# An antibody Fv against an actinomycete helix-turn-helix protein

An arginine on one of the target's helices sits at the centre of this site, offering a positive charge for pairing and a long stem for packing. The target is a helix-turn-helix domain-containing protein from Actinomycetes, possibly a single domain of it. All structures here are predictions, and the outcomes rest on computed assessments of their interfaces, not on measurement.

Target: VFGPLQMLSEYERTALLETVGDLVAYGGTIANIAERTHRHRNTVRRRLRDFTTLTGLDVTSTSDLAVTALALTVEQRRSHSG

Starting antibody: VH: QVQLQESGPGLVAPSQSLSITCTVSGFSLSSDWVNWVRQPPGKGLEWLGMITSSGSPAYNSALKSRLSISKDNSKSQVFLKMNSLHTDDTARYYCARDGDLGFDYWGQGTTLTVSS VL: DIVLTQSPASLSASVGETVTITCRASGNVGWVLAWYQQKQGKSPQLLVYSTDDLADGVPSRFSGSGSGTQYSLKINSLQPEDFGSYYCQHQRKLPLTFGGGTKLEIK

A model of the two together, with the target as the first chain:
């Protein structure tokens, strides 16, 4: 699912997945996520746009958000196990 | 102060290769994506491909076998190469920055004519 | 690939009229739809991004709307400088594509 993000550097991928993870964990609007995480709204929007463009997953779609949430859970379990 | 400028050969014979350089200023290629777009005379815009900030390219599906996009961050240059040129490749070629959720800055474009 | 079909392909209108250009997608685009204006002999310029956000310096007589597969650009009270060609474009997934364009001419 996240294979296309290899087109980004490790730093960029980590930052992008952090923002996507915040959306999954807290929900709400881009503005709400930006406020909760103390980031500029345009930073959040760009990260979500880049995620959608590269992976083909639209986090505003219920089905794609569910796929995204499951993939993040797998990624987090691998990281905590490693 | 963001600027992009394309430079290319102008006239090329069929079956030869095209190389166009996009020179950028006012932003870093390590931060922003750059796209290539062409426009045949009197026709619409066609996306050719892009290169990410980390240097990974992606291409138009129909042209993928003939295209190569690369960059040199230290020179602030993005390169478009197209092989096996046809007369149908005659067009104006643009590079554009993908900045704030759209192609917000474009070069003036450079014209390529493919003719014998 | 997502195909964007614009209508009409060309349109004649007078200064002061209101016009609407449509863009239909072959698959869901969501929020990542942009509009560009191209005046004859010039490079395209970004008008609208994220479906309904105006780019810097774009007059408020321009507005974008839409969702799913149907999108519109509306131009209220046309001015002489608004004549030219208009293109929609998506960033929903690679490869990116443009619509076929709409030429807006003075009547």
């Amino acid at each position: 699912v996240f294979g296309p993000l290899q087109m980004l550097s490790e730093y960029e991928r980590t930052a992008l997945l952090e923002t996507v993870g915040d959306l999954v964990a807290y929900g709400g609007t881009i503005a709400n996520i930006a406020e909760r995480t103390h980031r500029h709204r345009n930073t959040v929007r760009r990260r979500l746009r880049d995620f959608t463009t590269l992976t083909g997953l639209d986090v505003t779609s219920t089905s794609d958000l569910a796929v995204t949430a499951l993939a993040l859970t797998v990624e987090q379990r691998r990281s905590h196990s490693g | 102060q963001v600027q992009l400028q394309e430079s290319g050969p102008g006239l090329v014979a069929p079956s030869q290769s095209l190389s166009i350089t996009c020179t950028v200023s006012g932003f870093s290629l390590s931060s922003d994506w750059v796209n290539w777009v062409r426009q045949p005379p009197g026709k619409g815009l066609e996306w050719l491909g892009m290169i990410t900030s980390s240097g990974s390219p992606a291409y138009n599906s129909a042209l993928k076998s003939r295209l190569s996009i690369s960059k040199d961050n230290s020179k602030s240059q993005v390169f478009l190469k197209m092989n096996s040129l046809h007369t149908d490749d005659t067009a104006r070629y643009y590079c554009a920055r993908d900045g704030d959720l759209g192609f917000d800055y474009w070069g003036q474009g450079t014209t390529l004519t493919v003719s014998s | 690939d997502i195909v964007l079909t614009q209508s009409p392909a060309s349109l004649s209108a007078s200064v002061g009229e209101t016009v609407t250009i449509t863009c239909r997608a072959s698959g869901n685009v969501g929020w990542v739809l942009a509009w560009y204006q191209q005046k004859q002999g010039k490079s395209p310029q970004l008008l609208v991004y994220s479906t309904d956000d105006l780019a810097d310096g774009v007059p408020s007589r321009f507005s974008g709307s839409g969702s799913g597969t149907q999108y519109s650009l509306k131009i209220n009270s046309l001015q002489p400088e608004d004549f030219g060609s208009y293109y929609c474009q998506h960033q929903r997934k690679l490869p990116l594509t443009f619509g076929g364009g709409t030429k807006l001419e003075i009547k």

Numbering is sequential along each chain. Antibody residues are marked VH or VL, and unmarked residues belong to the target. The central arginine is Arg49, with Arg45 and Arg46 nearby. VH also reaches the stretch from Met7 to Glu12, while VL reaches Thr53 and the loop around Gly56.

Round 1. Methionine goes in place of VH Pro57, serine in place of VH Asp98 and lysine in place of VL Tyr49. The aspartate forms a salt bridge with Arg49, while the proline grazes Met7 and the tyrosine grazes Arg45. Predicted binding is greatly reduced, and the model finds no reliable docking position. Removing a negative charge and adding a positive one may suit these arginines poorly, but the mutations cannot be judged separately.

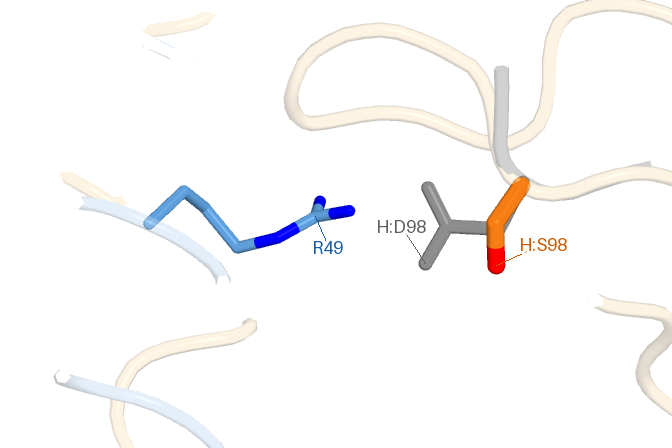
Serine in place of VH Asp98 near Arg49, overlaid on the earlier pose, with the old side chain gray, the new one orange and target residues blue. Here and below, any dashes link polar atoms that lie close in one sampled model; the discussion ignores those that don't recur across predictions.

Round 2. Tyrosine is tried in place of VL Arg92, which hydrogen-bonds to the Gly56 backbone and forms a salt bridge with Asp64. Predicted binding is essentially unchanged, so the starting design stays. The tyrosine keeps the backbone bond and rests against Thr52, Gly56 and Asp58, which may offset the lost charge pair.

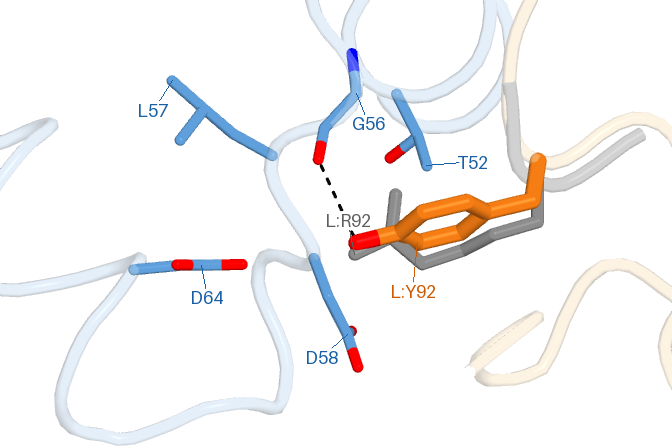
Tyrosine in place of VL Arg92, with Thr52, Gly56, Asp58 and Asp64.

Round 3. This variant has threonine in place of VH Ser53, phenylalanine in place of VH Gly99 and asparagine in place of VH Gly102. The serine hydrogen-bonds to Glu12, and the glycines lightly touch Arg46 and Arg49, respectively. The result is sharply reduced predicted binding. Threonine preserves the Glu12 bond, the other new side chains add no firm contact, and VL Val32 loses its packing on Arg49. CDR-H3 may need the room or flexibility of one or both glycines.

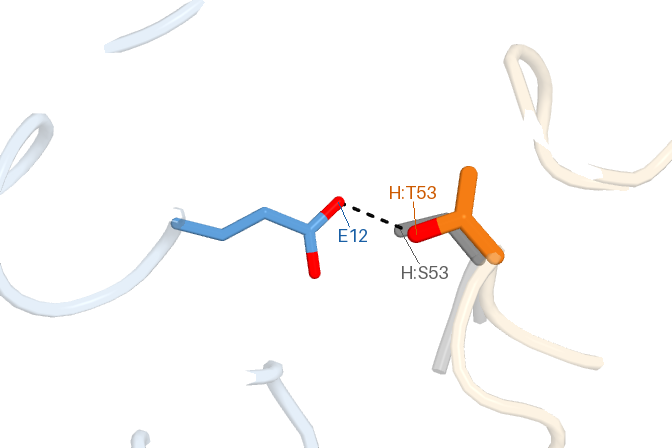
Threonine in place of VH Ser53, beside Glu12.

Round 4. VL receives arginine in place of Gly30, histidine in place of Tyr49 and lysine in place of Ser50. VL Ser50 hydrogen-bonds to Arg45, VL Tyr49 brushes the same residue, and VL Gly30 just reaches Asp58. Predicted binding is heavily reduced, with no dependable pose. Repulsion between the lysine and Arg45 is one possible cause.

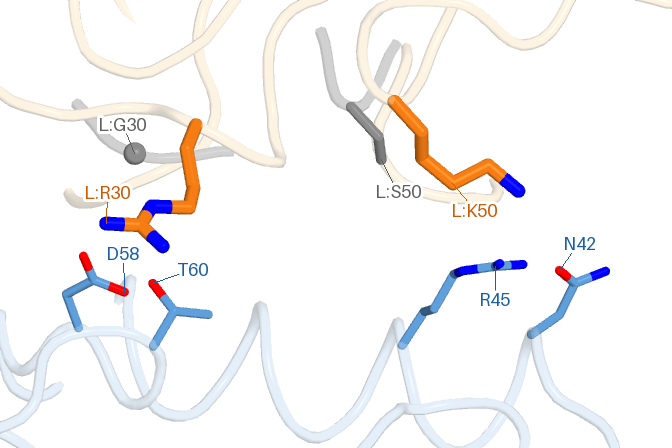
Lysine in place of VL Ser50 and arginine in place of VL Gly30, with Asn42, Arg45, Asp58 and Thr60.

Round 5. The sole mutation is glutamine in place of VH Gly102, a residue in marginal contact with Arg49. Predicted binding is greatly reduced, and the complex cannot be modelled with confidence. So faint a contact hardly explains the loss. More likely, a side chain here crowds or reshapes CDR-H3, which would also fit round 3.

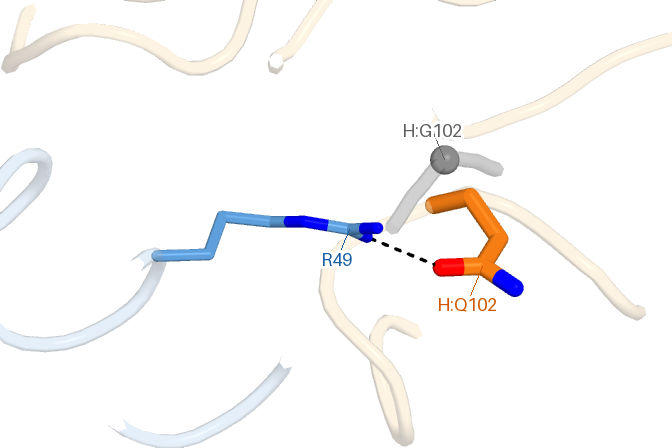
Glutamine in place of VH Gly102, near Arg49.

Round 6. Leucine goes in place of VL Gln91, whose side chain lies against Arg49 and hydrogen-bonds to it, while its backbone bonds to Thr53. Predicted binding is reduced. Leucine retains the packing and the backbone bond, but it probably sits poorly beside a charged group to which it offers no polar partner.

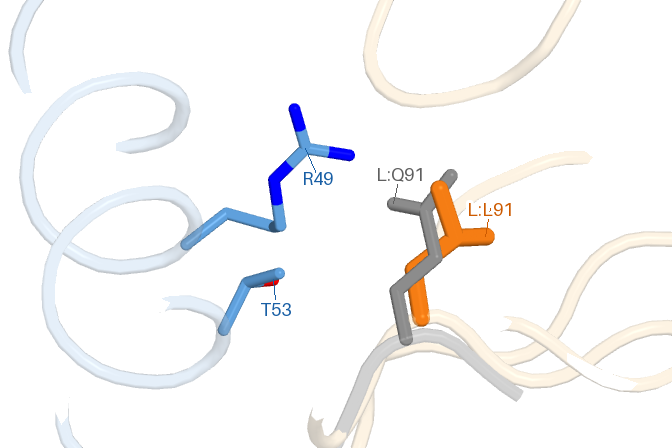
Leucine in place of VL Gln91, with Arg49 and Thr53.

Round 7. Glycine is tried in place of the same VL Gln91, the partner of Arg49 and Thr53. This leaves predicted binding about unchanged, and the starting design stays. Only the backbone bond to Thr53 survives at this position. VH Leu101 leaves Arg49 and VL Ser50 loses its bond to Arg45, but VL Trp31 gains packing on Thr60 and VL Val32 on Thr52. The glutamine's side-chain bond is therefore dispensable, perhaps because an empty space allows a resettling that leucine does not.

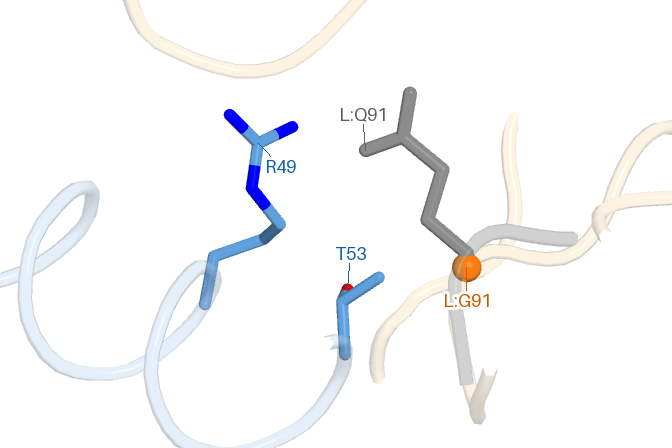
Glycine in place of VL Gln91, with Arg49 and Thr53.

Round 8. The mutations are histidine in place of VH Asp98, methionine in place of VH Leu101 and arginine in place of VL Tyr49. The aspartate pairs with Arg49, the leucine lies across Arg45, Arg46 and Arg49, and the tyrosine skims Arg45. Predicted binding is much the same, and nothing is carried forward. Histidine makes only faint contact, methionine still covers Arg45 and Arg49, and the new arginine brings a like charge near Arg45, which loses its bond to VL Ser50. Compensation may come from elsewhere: VH Asp100 pairs with Arg45, the VH Gly99 backbone bonds to Arg49, and VH Trp33 reaches Leu8.

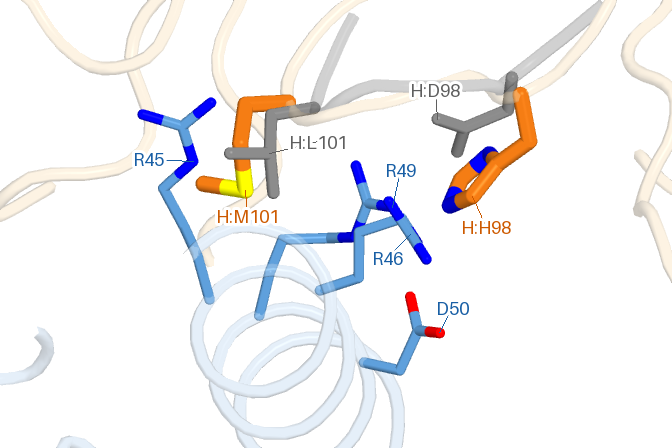
Methionine in place of VH Leu101 and histidine in place of VH Asp98, with Arg45, Arg46, Arg49 and Asp50.

Round 9. Asparagine goes in place of VH Pro57, alanine in place of VH Gly102 and tryptophan in place of VL Tyr49. The old residues only graze Met7, Arg49 and Arg45, respectively. Predicted binding is severely reduced, and no credible pose emerges. Given round 5, the lost glycine is a suspect, although the other mutations may contribute.

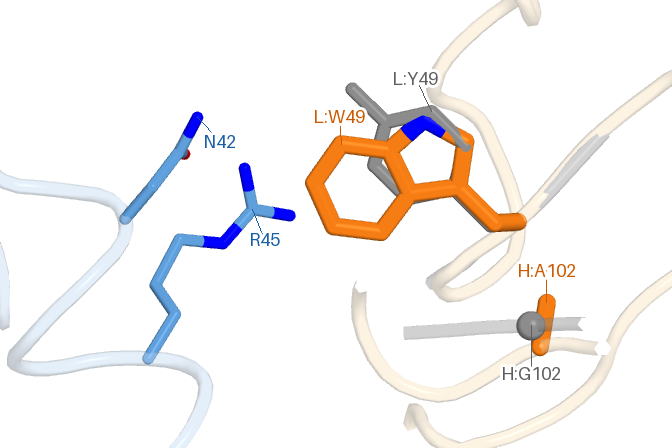
Tryptophan in place of VL Tyr49 and alanine in place of VH Gly102, overlaid on the earlier pose with Asn42 and Arg45.

Round 10. This round puts tyrosine in place of VH Thr52, phenylalanine in place of VL Val32 and asparagine in place of VL Arg92. The threonine rests on Met7 and bonds to its backbone, the valine lies against Arg49, and the arginine engages Gly56 and Asp64. A large reduction in predicted binding follows, with the docking left uncertain. Either aromatic ring could be too big for the space its predecessor fills.

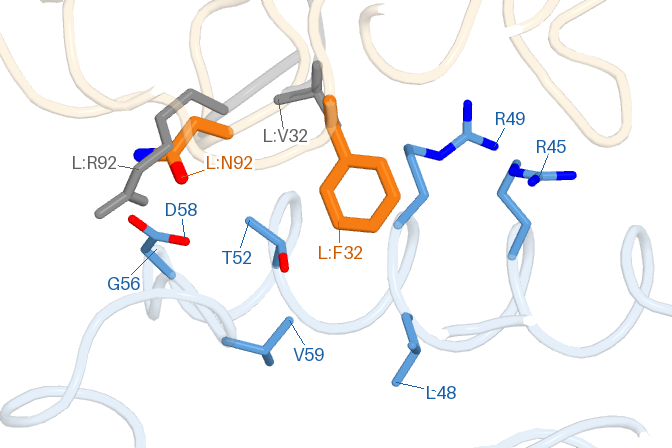
Asparagine in place of VL Arg92 and phenylalanine in place of VL Val32, with Arg49, Thr52, Gly56 and Asp58 among the target residues.

Round 11. Tryptophan is tried in place of VH Ser54, which bonds to the Met7 backbone and nestles against Leu8 and Ser9. Predicted binding is greatly reduced, and the model cannot place the antibody confidently. The broad double ring may fit badly against this loop, though no contacts are available to confirm it.

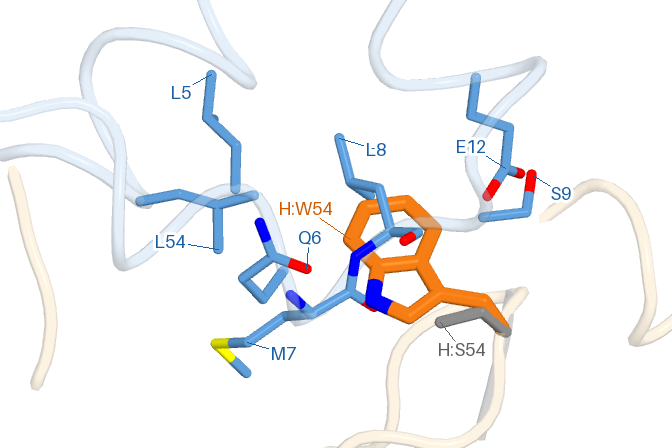
Tryptophan in place of VH Ser54, overlaid on the earlier pose with Met7, Leu8, Ser9 and their neighbours.

Round 12. Histidine goes in place of VL Arg92, the partner of the Gly56 backbone and Asp64. Predicted binding is improved, and this becomes the best design so far. Histidine keeps the Gly56 bond and lies against Asp58. VL Asn28 gains a hydrogen bond to Asp58 and VL Trp31 one to Thr52, while VH Asp100 settles on Arg46 and VH Leu101 withdraws from Arg45 and Arg49. Tyrosine also reached Gly56 and Asp58, so the advantage may lie in a smaller ring that lets its neighbours approach.

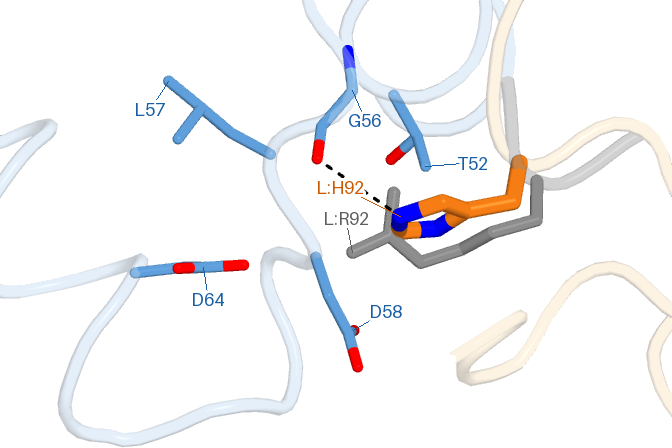
Histidine in place of VL Arg92, with Thr52, Gly56, Asp58 and Asp64.

Round 13. The variant carries phenylalanine in place of VH Ser53, asparagine in place of VH Ser54 and tyrosine in place of VL His92. The serines bond to Glu12 and the Met7 backbone, respectively, and the histidine touches Gly56 and Asp58. Predicted binding is sharply reduced, without a trustworthy pose. Tyrosine was tolerated in round 2, so suspicion falls more on VH, where phenylalanine has no hydroxyl to offer Glu12.

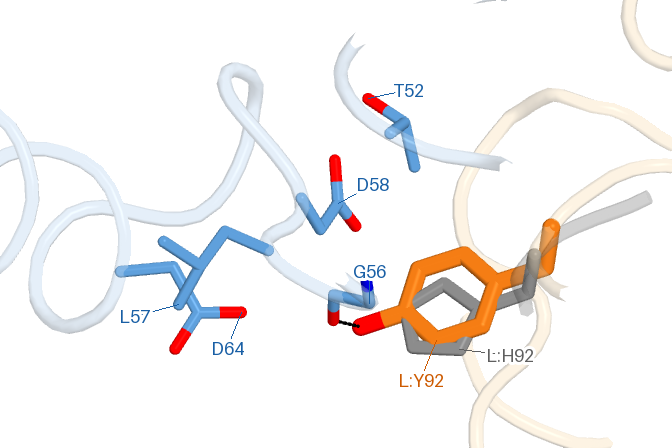
Tyrosine in place of VL His92, with Thr52, Gly56 and Asp58 among the target residues.

Round 14. VH receives tyrosine in place of Ser54, asparagine in place of Ser56 and proline in place of Asp100. Both serines bond to the Met7 backbone, and the aspartate forms a salt bridge with Arg46. Together the mutations give improved predicted binding, and all pass into the best design so far. Tyrosine gives up its position's hydrogen bond but spreads over Met7, Leu8 and Ser9. Asparagine maintains a Met7 backbone bond, and proline meets Asn42. Broader packing or a stiffer CDR-H3 may outweigh the lost polar contacts. In this setting, at least, VH position 54 accepts a single aromatic ring.

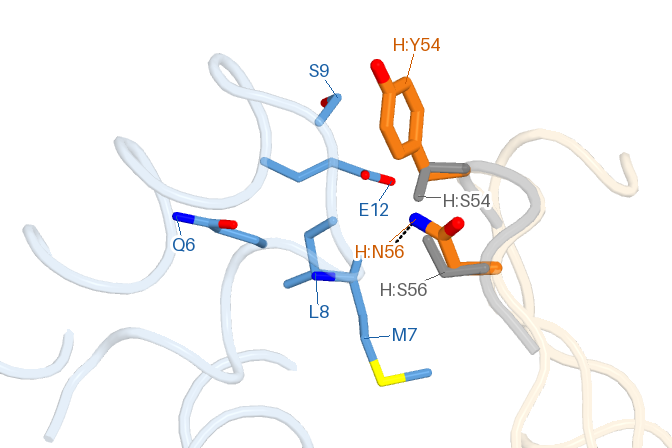
Tyrosine in place of VH Ser54 and asparagine in place of VH Ser56, with Met7, Leu8, Ser9 and Glu12.

Round 15. Aspartate goes in place of VH Ser31, serine in place of VH Tyr54 and aspartate in place of VH Pro100. The outgoing serine grazes Arg46, the tyrosine covers Met7 to Ser9, and the proline touches Asn42. Predicted binding is reduced. The restored residues recover their Met7 bond and Arg46 salt bridge, but VH Asp31 makes only faint contact and VL Ser50 lets go of Arg45. This suggests that the tyrosine, the proline or both are useful, though the added VH Asp31 clouds the comparison.

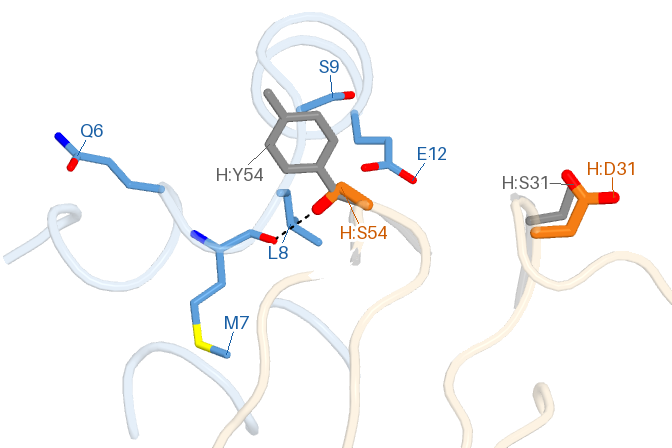
Serine in place of VH Tyr54 and aspartate in place of VH Ser31, with Met7, Leu8, Ser9 and Glu12.

Round 16. The mutations are threonine in place of VH Ser53, leucine in place of VH Asp98 and glutamate in place of VL Gln91. The serine bonds to Glu12, the aspartate pairs with Arg49 and bonds to Arg46 through its backbone, and the glutamine engages Arg49 and Thr53. Predicted binding is improved, making this the best design so far. Arg49 now takes its salt bridge from VL Glu91 while the leucine packs against it, and threonine keeps the Glu12 bond. VH Ser31 and VH Pro100 gain contact with Arg46, and VL Trp31 with Ile30, although VL Val32 leaves Arg49 and VL Leu94 leaves Met7. Moving the negative charge to VL plausibly serves both the tip and stem of Arg49, but no mutation earns the credit alone.

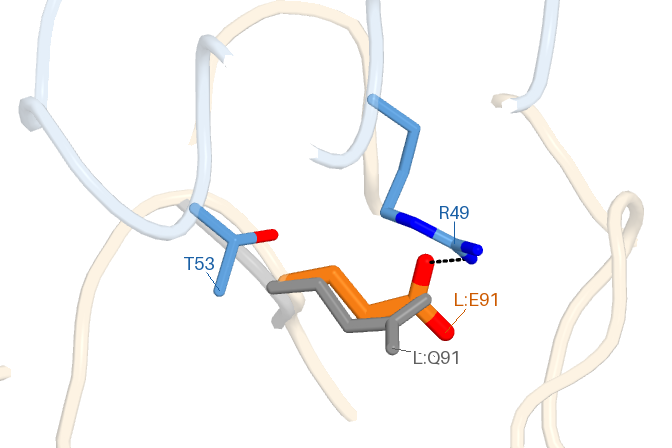
Glutamate in place of VL Gln91, with Arg49 and Thr53.

Round 17. VH takes threonine in place of Ser30, glycine in place of Asp32 and leucine in place of Trp33. The serine brushes Glu12, the aspartate pairs with Arg46, and the tryptophan spans Leu8, Asp50, Thr53 and Leu54. Predicted binding is reduced. Threonine and glycine make no stable contact, leucine scarcely reaches Asp50, and VH Ser31 loses its bond to Arg46. Small rearrangements elsewhere apparently cannot make up for the missing ring and charge pair.

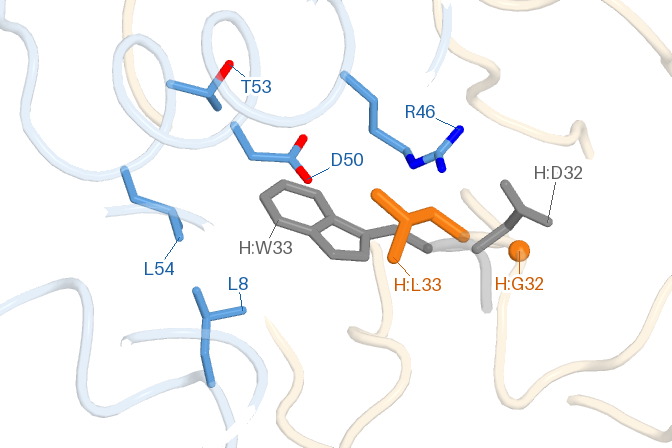
Leucine in place of VH Trp33 and glycine in place of VH Asp32, with Leu8, Arg46, Asp50, Thr53 and Leu54.

The best design overall comes from round 16, with a confidently modelled interface and predicted binding greatly improved over the start. Its mutations are Thr53, Tyr54, Asn56, Leu98 and Pro100 in VH, and Glu91 and His92 in VL.

Final antibody: VH: QVQLQESGPGLVAPSQSLSITCTVSGFSLSSDWVNWVRQPPGKGLEWLGMITTYGNPAYNSALKSRLSISKDNSKSQVFLKMNSLHTDDTARYYCARLGPLGFDYWGQGTTLTVSS VL: DIVLTQSPASLSASVGETVTITCRASGNVGWVLAWYQQKQGKSPQLLVYSTDDLADGVPSRFSGSGSGTQYSLKINSLQPEDFGSYYCQHEHKLPLTFGGGTKLEIK

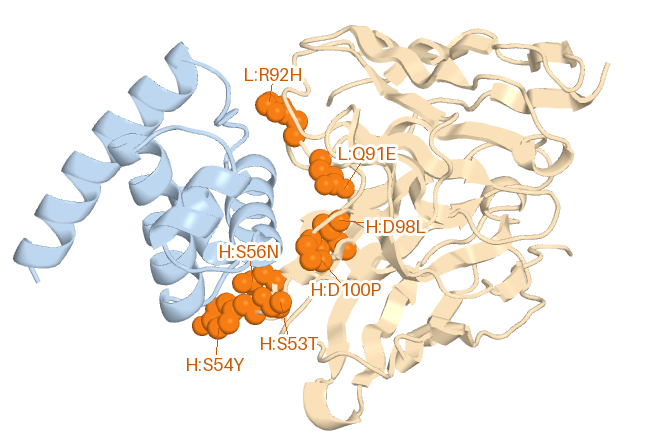
The final complex, with the target pale blue, the antibody pale orange and side chains that differ from the start as orange spheres.

The predictions favor surrounding Arg49 with an acidic partner at VL 91 and nonpolar packing at VH 98. Arg46 is met by VH Asp32 and VH Pro100, and Arg45 by the small hydroxyl of VL Ser50. Tryptophans at VH 33 and VL 31 supply broad packing, and the backbones of VL 91 and VL 94 hold Thr53. Along Met7 to Glu12, the favored design has small hydroxyl side chains at VH 52 and VH 53, tyrosine at VH 54 and a compact hydrogen-bonding residue at VH 56. At Gly56 and Asp58, histidine at VL 92 is preferred on evidence from a single mutation, whereas the other gains come in groups.

The predictions argue most directly against leucine at VL 91, tryptophan at VH 54 and glutamine at VH 102, where every variant lacking the glycine fares badly. More tentatively, they discourage bulky rings at VH 52, VH 53 and VL 32, a positive charge at VL 50, and removing the ring of VH Trp33 together with the charge of VH Asp32.